A nanobody against an OriC-binding nucleoid-associated protein

How does a binder grip a surface where charged and oily side chains sit side by side? This site, on an OriC-binding nucleoid-associated protein from Erwiniaceae, is mostly helical and mixes acids and bases with aromatic rings and aliphatic patches. Covering the oily parts can pay, but burying a charge without a partner is costly. All the structures and binding effects here come from computation, not from measurement.

The target sequence, possibly one domain of the protein, is: MTVHDYLLKFRKVSSLDSLERLFDHLNYSLTDEQDIINMYRAADHRRAELVSGGRLFDLGQVPKSVWHYVV

Our first lead is this nanobody: DVQLVESGGGLVNPGGSLRLSCAASGRLSNIGTMGWFRQAPGKEREFVVAIFWYGGTIDAVSLEGRFTISRDNAKNTVYLQINSLRPEDTAVYYCASKSPRYVPSSNIDARFDYWGQGTLVTVSS

The two are predicted to dock like this:
């Protein structure tokens, strides 16, 4: 699955708590390295959206200032 | 468990540049955001820079952009490029990694679970 495919999965939840539960499930179940990397990329993107009040960003368009809040 | 091995430290002249490497090994599911910290003699360890899987980076504001992190996902390796070196940059540089799971904390050190043994950078005066 692509980064975008995982992002659509993560966008089905609206809280950091729900996101991290879905993340933990995927992280436990995925075995393909590229799928895992794509999932991690999507999770970071969705965390950035959720800490920005749920604002949606296109891939690659998360402002640098937002990343400060999700480290 | 995750193991982190730093390399590339050494003696450099002021104004010079240095590239540090940190190779990570262990389960991919335990390796998340990676970053660099440093500790000068007699000082507390301080945050330098971090990189996310997405490729976004953050750095400490006081470092004025002289420190650049990059990541080679295929090698599970991060690099720290240090430019315009100053004597105050003399420190042991530590690679650190957190699990990929997000955990809120005001103390950035507490967010990182795995630490290397450090590599010494000395900038001559």
């Amino acid at each position: 699955m692509t980064v975008h495919d995982y992002l659509l999965k993560f966008r089905k939840v609206s809280s950091l708590d729900s996101l991290e539960r879905l993340f933990d499930h995927l992280n436990y179940s995925l075995t393909d390295e590229q799928d895992i990397i794509n999932m991690y990329r999507a999770a970071d993107h969705r965390r950035a959206e959720l800490v920005s009040g749920g604002r949606l960003f296109d891939l690659g368009q998360v402002p640098k200032s937002v990343w400060h809040y999700v480290v | 468990d995750v193991q982190l091995v730093e390399s590339g430290g050494g003696l450099v002249n002021p104004g010079g540049s240095l590239r540090l490497s940190c190779a990570a090994s262990g389960r991919l599911s335990n390796i998340g955001t990676m970053g660099w910290f440093r500790q000068a003699p007699g000082k507390e360890r301080e945050f330098v820079v971090a990189i996310f899987w997405y490729g976004g980076t953050i750095d400490a504001v006081s470092l004025e952009g002289r420190f650049t992190i990059s990541r080679d996902n295929a090698k599970n390796t991060v690099y720290l490029q240090i430019n315009s070196l100053r004597p105050e940059d003399t420190a042991v540089y530590y690679c650190a990694s957190k699990s990929p799971r997000y955990v809120p904390s005001s103390n950035i050190d507490a967010r990182f679970d795995y630490w290397g043994q450090g590599t010494l950078v000395t900038v001559s005066s």

Both chains are numbered sequentially, without an antibody numbering scheme.

We begin with arginine in place of the binder's Tyr54 and valine in place of Tyr102. Tyr54, in CDR2, rests against the target's Arg41, Leu59, Gly60 and Trp67. Tyr102, in CDR3, meets target Arg47 and Val70 and hydrogen-bonds to the backbone of Tyr69. Predicted affinity decreases. The variant has no reliable pose, so any explanation is inference, but losing two rings and putting a positive charge near Arg41 could both hurt.

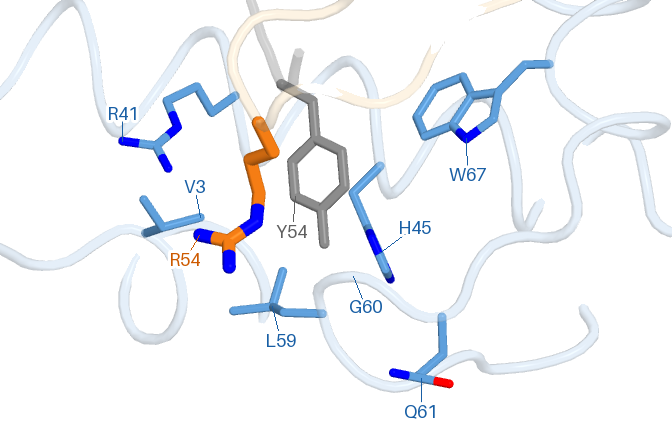
Arginine in place of Tyr54 near target Arg41 and Trp67, with the old side chain gray, the new one orange and the target's residues blue. Dashes in these pictures mark polar contacts in a single prediction; the discussion ignores those that don't recur across predictions.

The second trial puts arginine in place of Ile58, phenylalanine in place of Pro100 and tryptophan in place of Tyr102. Ile58, in CDR2, touches the target's Trp67, His68 and Val71, while Pro100, in CDR3, sits against its Phe23 and Tyr40. This comes out behind in the prediction, with an uncertain placement. Three larger side chains may crowd the interface.

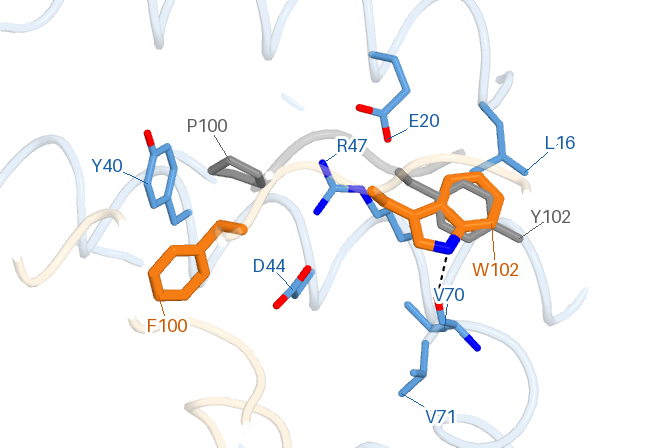
Tryptophan in place of Tyr102 and phenylalanine in place of Pro100, with target Glu20, Tyr40 and Arg47.

Next come histidine in place of Phe52, serine in place of Tyr54 and glutamate in place of Arg101. Phe52, in CDR2, contacts the target's Asp44, Trp67, Val70 and Val71. Arg101, in CDR3, lies against target Glu20 and forms a salt bridge with Asp24. Predicted affinity falls. No dependable pose emerges, though an acid facing two acids and reduced hydrophobic cover are both plausible causes.

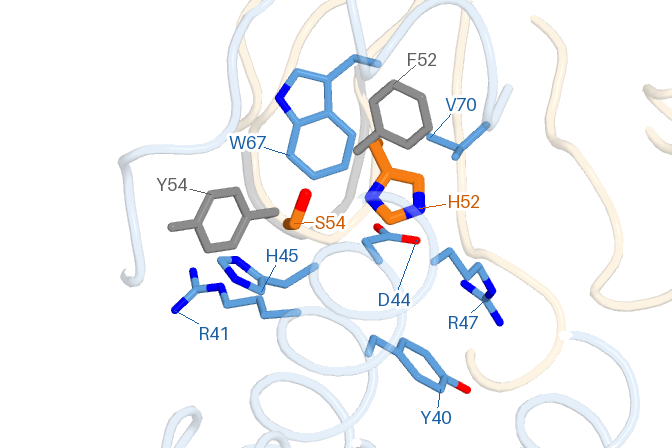
Serine in place of Tyr54 and histidine in place of Phe52, overlaid on the lead's pose near target Arg41, Asp44 and Trp67.

Now we try serine in place of Phe52, glycine in place of Arg101 and leucine in place of Arg111. That last arginine, also in CDR3, touches the target's terminal Val71 and hydrogen-bonds to its backbone. The prediction puts the variant behind. Its position is unresolved, and having given up a ring, a salt bridge and a hydrogen-bond donor together, we cannot single out one loss.

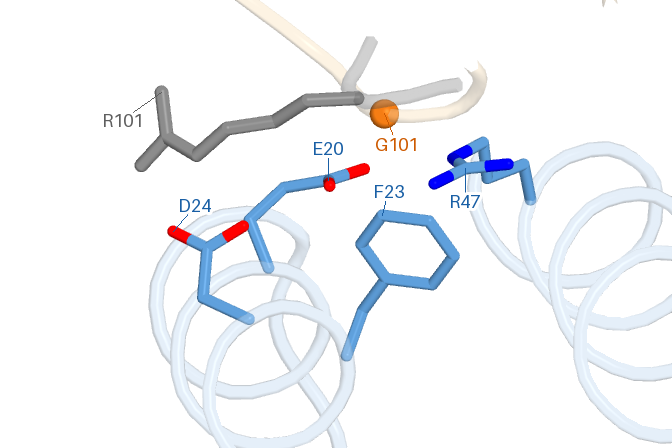
Glycine in place of Arg101, with target Glu20, Phe23 and Asp24.

The fifth trial has leucine in place of Ile58, lysine in place of Arg101 and tyrosine in place of Arg111, at the contacts with the target's Trp67, Asp24 and Val71. Predicted affinity is about unchanged. Leu58 keeps target His68 and Val71 but lets go of Trp67, Lys101 preserves the salt bridge, and Tyr111 touches Val71 without the hydrogen bond. Retaining the charge and much of the packing probably explains the tie. We keep the current lead.

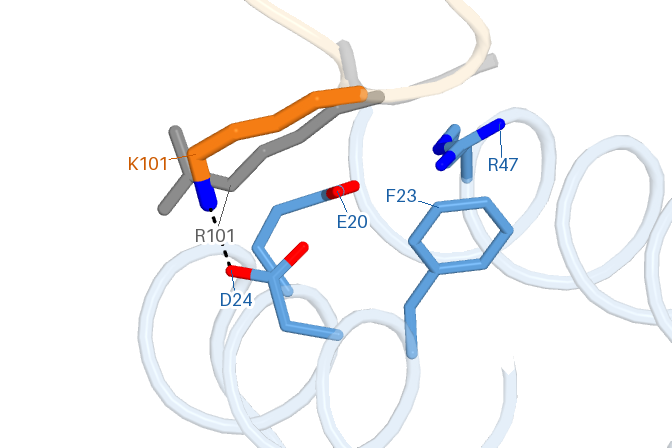
Lysine in place of Arg101, with target Glu20 and Asp24.

Consider threonine in place of Ser29 and phenylalanine in place of Tyr102. Ser29, in CDR1, only grazes the target's Asn27 and Tyr40. The pair comes out level in the prediction and is not adopted. Thr29 makes backbone hydrogen bonds with both those residues. Phe102 loses the bond to target Tyr69 but holds Arg47 and Val70 and adds Val71. The hydroxyl seems dispensable, unless the gains at 29 mask its loss.

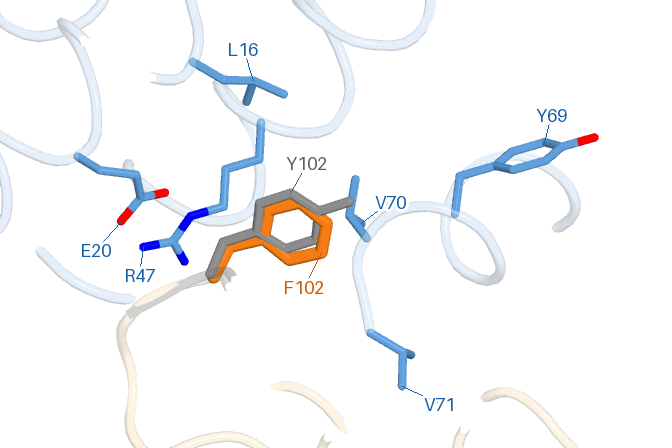
Phenylalanine in place of Tyr102, with target Arg47, Tyr69, Val70 and Val71.

We then combine serine in place of Ile58, phenylalanine in place of Tyr102 and tyrosine in place of Arg111, all of which touch the target's C-terminal stretch. Here predicted affinity decreases, and the pose is unreliable. Both aromatic edits have appeared in level variants, so suspicion falls on the small, polar serine, although the combination could be responsible.

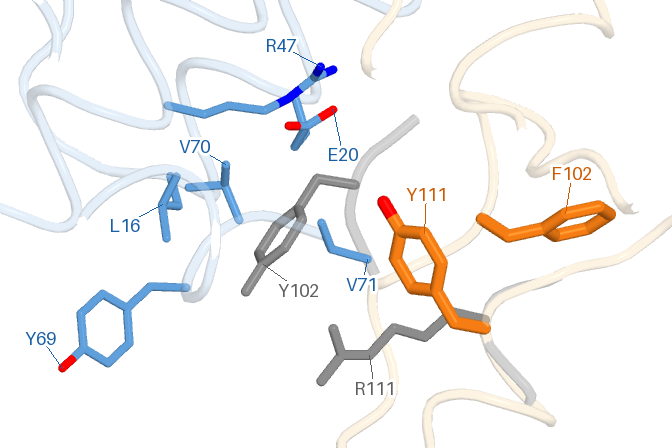
Phenylalanine in place of Tyr102 and tyrosine in place of Arg111, overlaid on the lead's pose near target Tyr69, Val70 and Val71.

The eighth trial uses leucine in place of both Arg101 and Arg111, the partners of target Asp24 and Val71, with phenylalanine in place of Tyr102 beside target Arg47. It falls behind in the prediction. We have no firm structure to read, but leucine can replace neither the salt bridge nor the side-chain hydrogen bond.

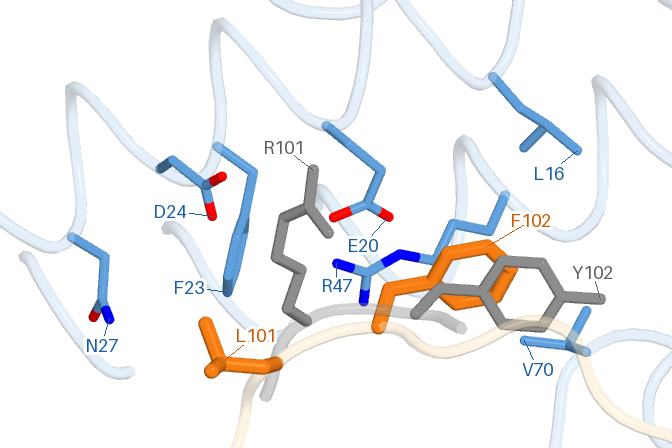
Phenylalanine in place of Tyr102 and leucine in place of Arg101, with target Glu20, Asp24 and Arg47.

What about phenylalanine in place of Leu28 and tyrosine in place of Phe52? Leu28, in CDR1, leans on the target's Glu33 and Ile36, and Phe52 sits by its Trp67. Predicted affinity holds roughly steady. Yet the variant cannot be placed with confidence, so contacts do not explain the tie, and the current lead stays.

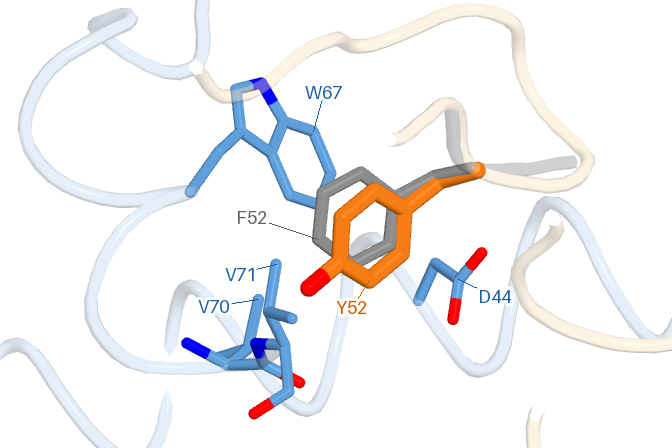
Tyrosine in place of Phe52, overlaid on the lead's pose near target Asp44, Trp67 and Val71.

The tenth trial brings valine in place of Pro100, asparagine in place of Arg101 and tryptophan in place of Tyr102, the run that spans the target's Phe23, Asp24 and Arg47. The result comes out behind in the prediction, without a settled pose. Losing proline's rigidity, losing the charge or enlarging the ring could each contribute.

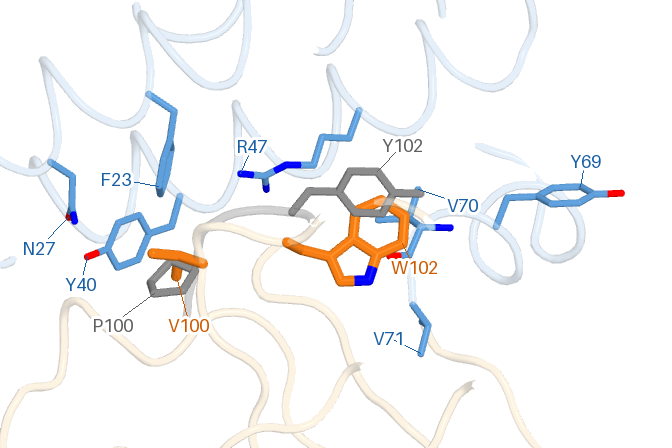
Tryptophan in place of Tyr102 and valine in place of Pro100, with target Phe23, Tyr40 and Arg47.

Now take arginine in place of Trp53, histidine in place of Tyr54 and phenylalanine in place of Arg111. Trp53, in CDR2, covers the target's Ile37, Tyr40 and Arg41, while the other two reach its Trp67 and Val71, respectively. Predicted affinity drops. The placement is doubtful, but trading a broad ring for a positive charge beside Arg41 is one likely cost.

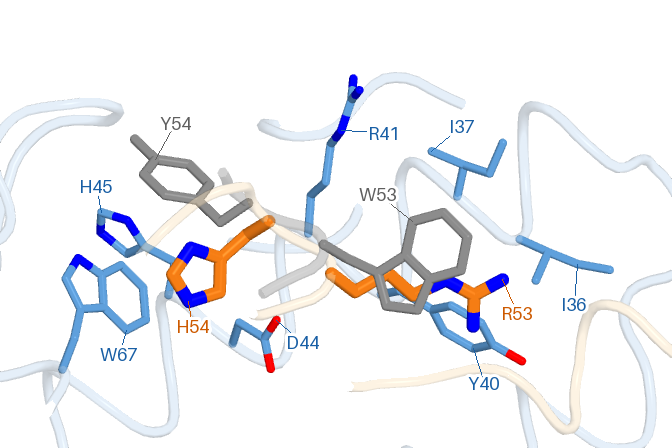
Histidine in place of Tyr54 and arginine in place of Trp53, overlaid on the lead's pose near target Ile37, Tyr40 and Arg41.

We pair tyrosine in place of Phe52, by target Trp67, with valine in place of Pro100, by target Phe23 and Tyr40. The prediction places this behind, again with no trustworthy pose. Since Tyr52 has appeared in a level variant, valine is the likelier cause, perhaps because proline holds the loop in shape.

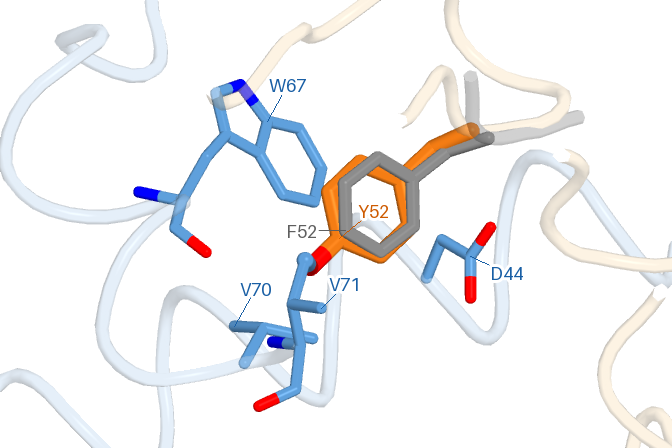
Tyrosine in place of Phe52, with target Asp44, Trp67 and Val70.

The thirteenth trial puts isoleucine in place of both Leu28, which meets target Glu33 and Ile36, and Tyr102, which meets target Arg47 and Val70. Predicted affinity decreases. The pose is unclear, but a short, branched side chain may cover Arg47 less well than a flat ring.

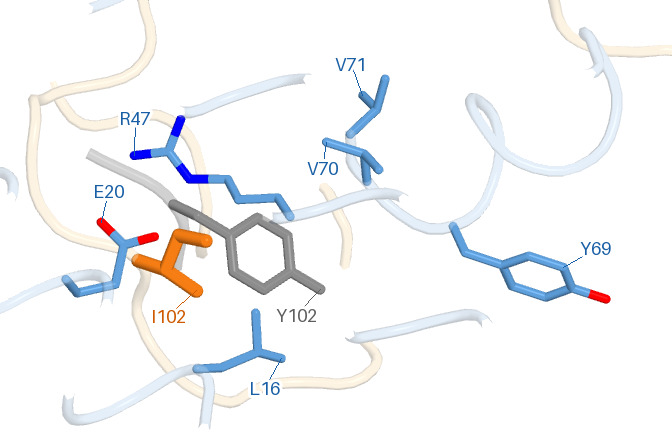
Isoleucine in place of Tyr102, with target Glu20, Arg47 and Val70.

Next are isoleucine in place of Ser29, at the edge by target Asn27, and aspartate in place of Arg101, opposite target Asp24. The pair comes out behind in the prediction. Repulsion from Glu20 and Asp24 is a natural guess, though the pose is uncertain and isoleucine may contribute.

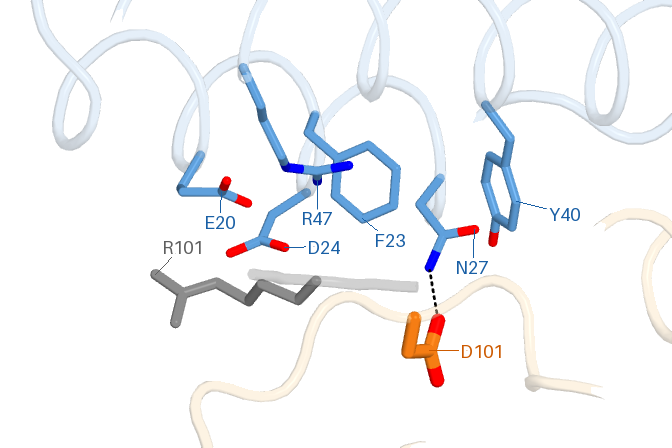
Aspartate in place of Arg101, with target Glu20 and Asp24.

We now make three edits: alanine in place of Thr33, alanine in place of Gly56 and valine in place of Ile58. Thr33, in CDR1, has no lasting contact with the target. Gly56, in CDR2, brushes target Trp67, and Ile58 meets Trp67, His68 and Val71. Predicted affinity increases greatly, and this becomes the current lead, with all three edits carried forward.

The nanobody shifts its position. Neither alanine holds a steady contact, and Val58 keeps only target Trp67. The binder's Tyr54 gains packing against target Tyr40 and Asp44 and a hydrogen bond to Asp44. Meanwhile binder Leu28 leaves target Glu33 and Ile36, and binder Phe52 leaves target Trp67. These small changes may let the loops seat differently, but no single edit can take the credit.

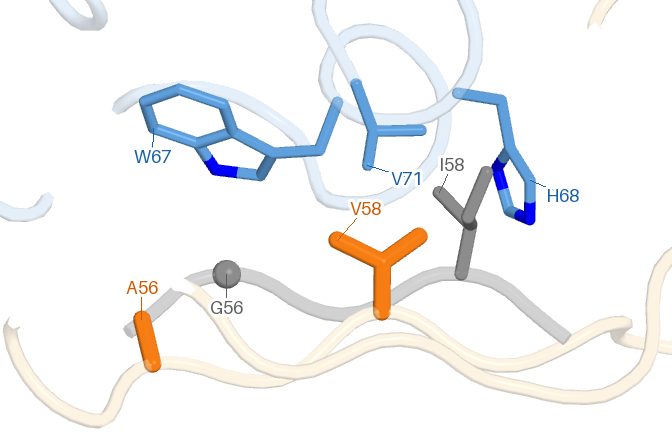
Valine in place of Ile58 and alanine in place of Gly56, with target Trp67, His68 and Val71.

On that lead we put glycine in place of Ser99 and glutamate in place of Asp109, two CDR3 residues with no stable target contact. The variant comes out ahead in the prediction, and both edits are kept. Neither new residue holds a contact either, but the binder's Tyr102 now reaches target Val51. A change in loop shape is possible, though the contacts give no direct explanation.

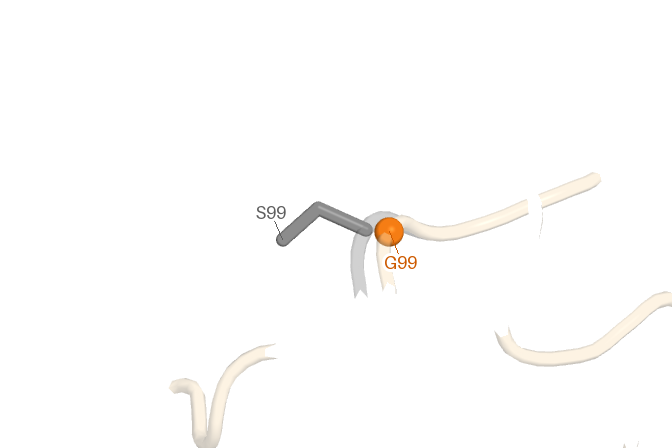
Glycine in place of Ser99, with no target residue near enough to draw.

That is our best design overall, carrying Ala33, Ala56, Val58, Gly99 and Glu109. It comes out far ahead of the start in the prediction, with moderate confidence in the modelled interface.

Its sequence is: DVQLVESGGGLVNPGGSLRLSCAASGRLSNIGAMGWFRQAPGKEREFVVAIFWYGATVDAVSLEGRFTISRDNAKNTVYLQINSLRPEDTAVYYCASKGPRYVPSSNIEARFDYWGQGTLVTVSS

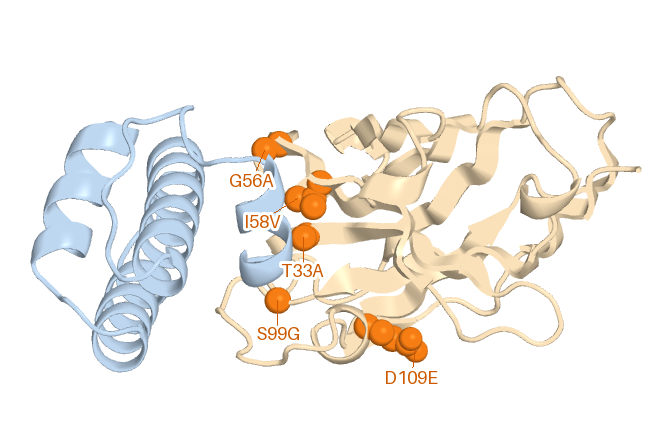
The final complex, with the target pale blue, the binder pale orange and the side chains that differ from the start as orange spheres.

So what does this target want? In CDR2, the predictions favor aromatic side chains: Phe52 against the target's Asp44, Val71 and, once again, Trp67; Trp53 over its Ile36, Ile37 and Tyr40; and Tyr54 along its Tyr40 and Arg41, hydrogen-bonded to Asp44. They favor an aliphatic residue at 58, where valine in the final model meets target Trp67, His68 and Val71. Next door, the binder's Asp59 forms a salt bridge with target Lys64.

In CDR3, they favor proline at 100 against the target's Phe23 and Tyr40, a positive charge at 101 for its Asp24, and tyrosine or perhaps phenylalanine at 102 against its Arg47. The binder's Arg111 hydrogen-bonds to the backbone of target His68 and Val71, although tyrosine there appears tolerable.

The predictions discourage acidic or neutral residues at 101, polar or charged ones at 58, aliphatic residues or tryptophan at 102, and giving up the large rings of CDR2. Because the edits came in groups, each warning is an inference. The predicted gains come from keeping the central contacts' side chains while making small changes around them.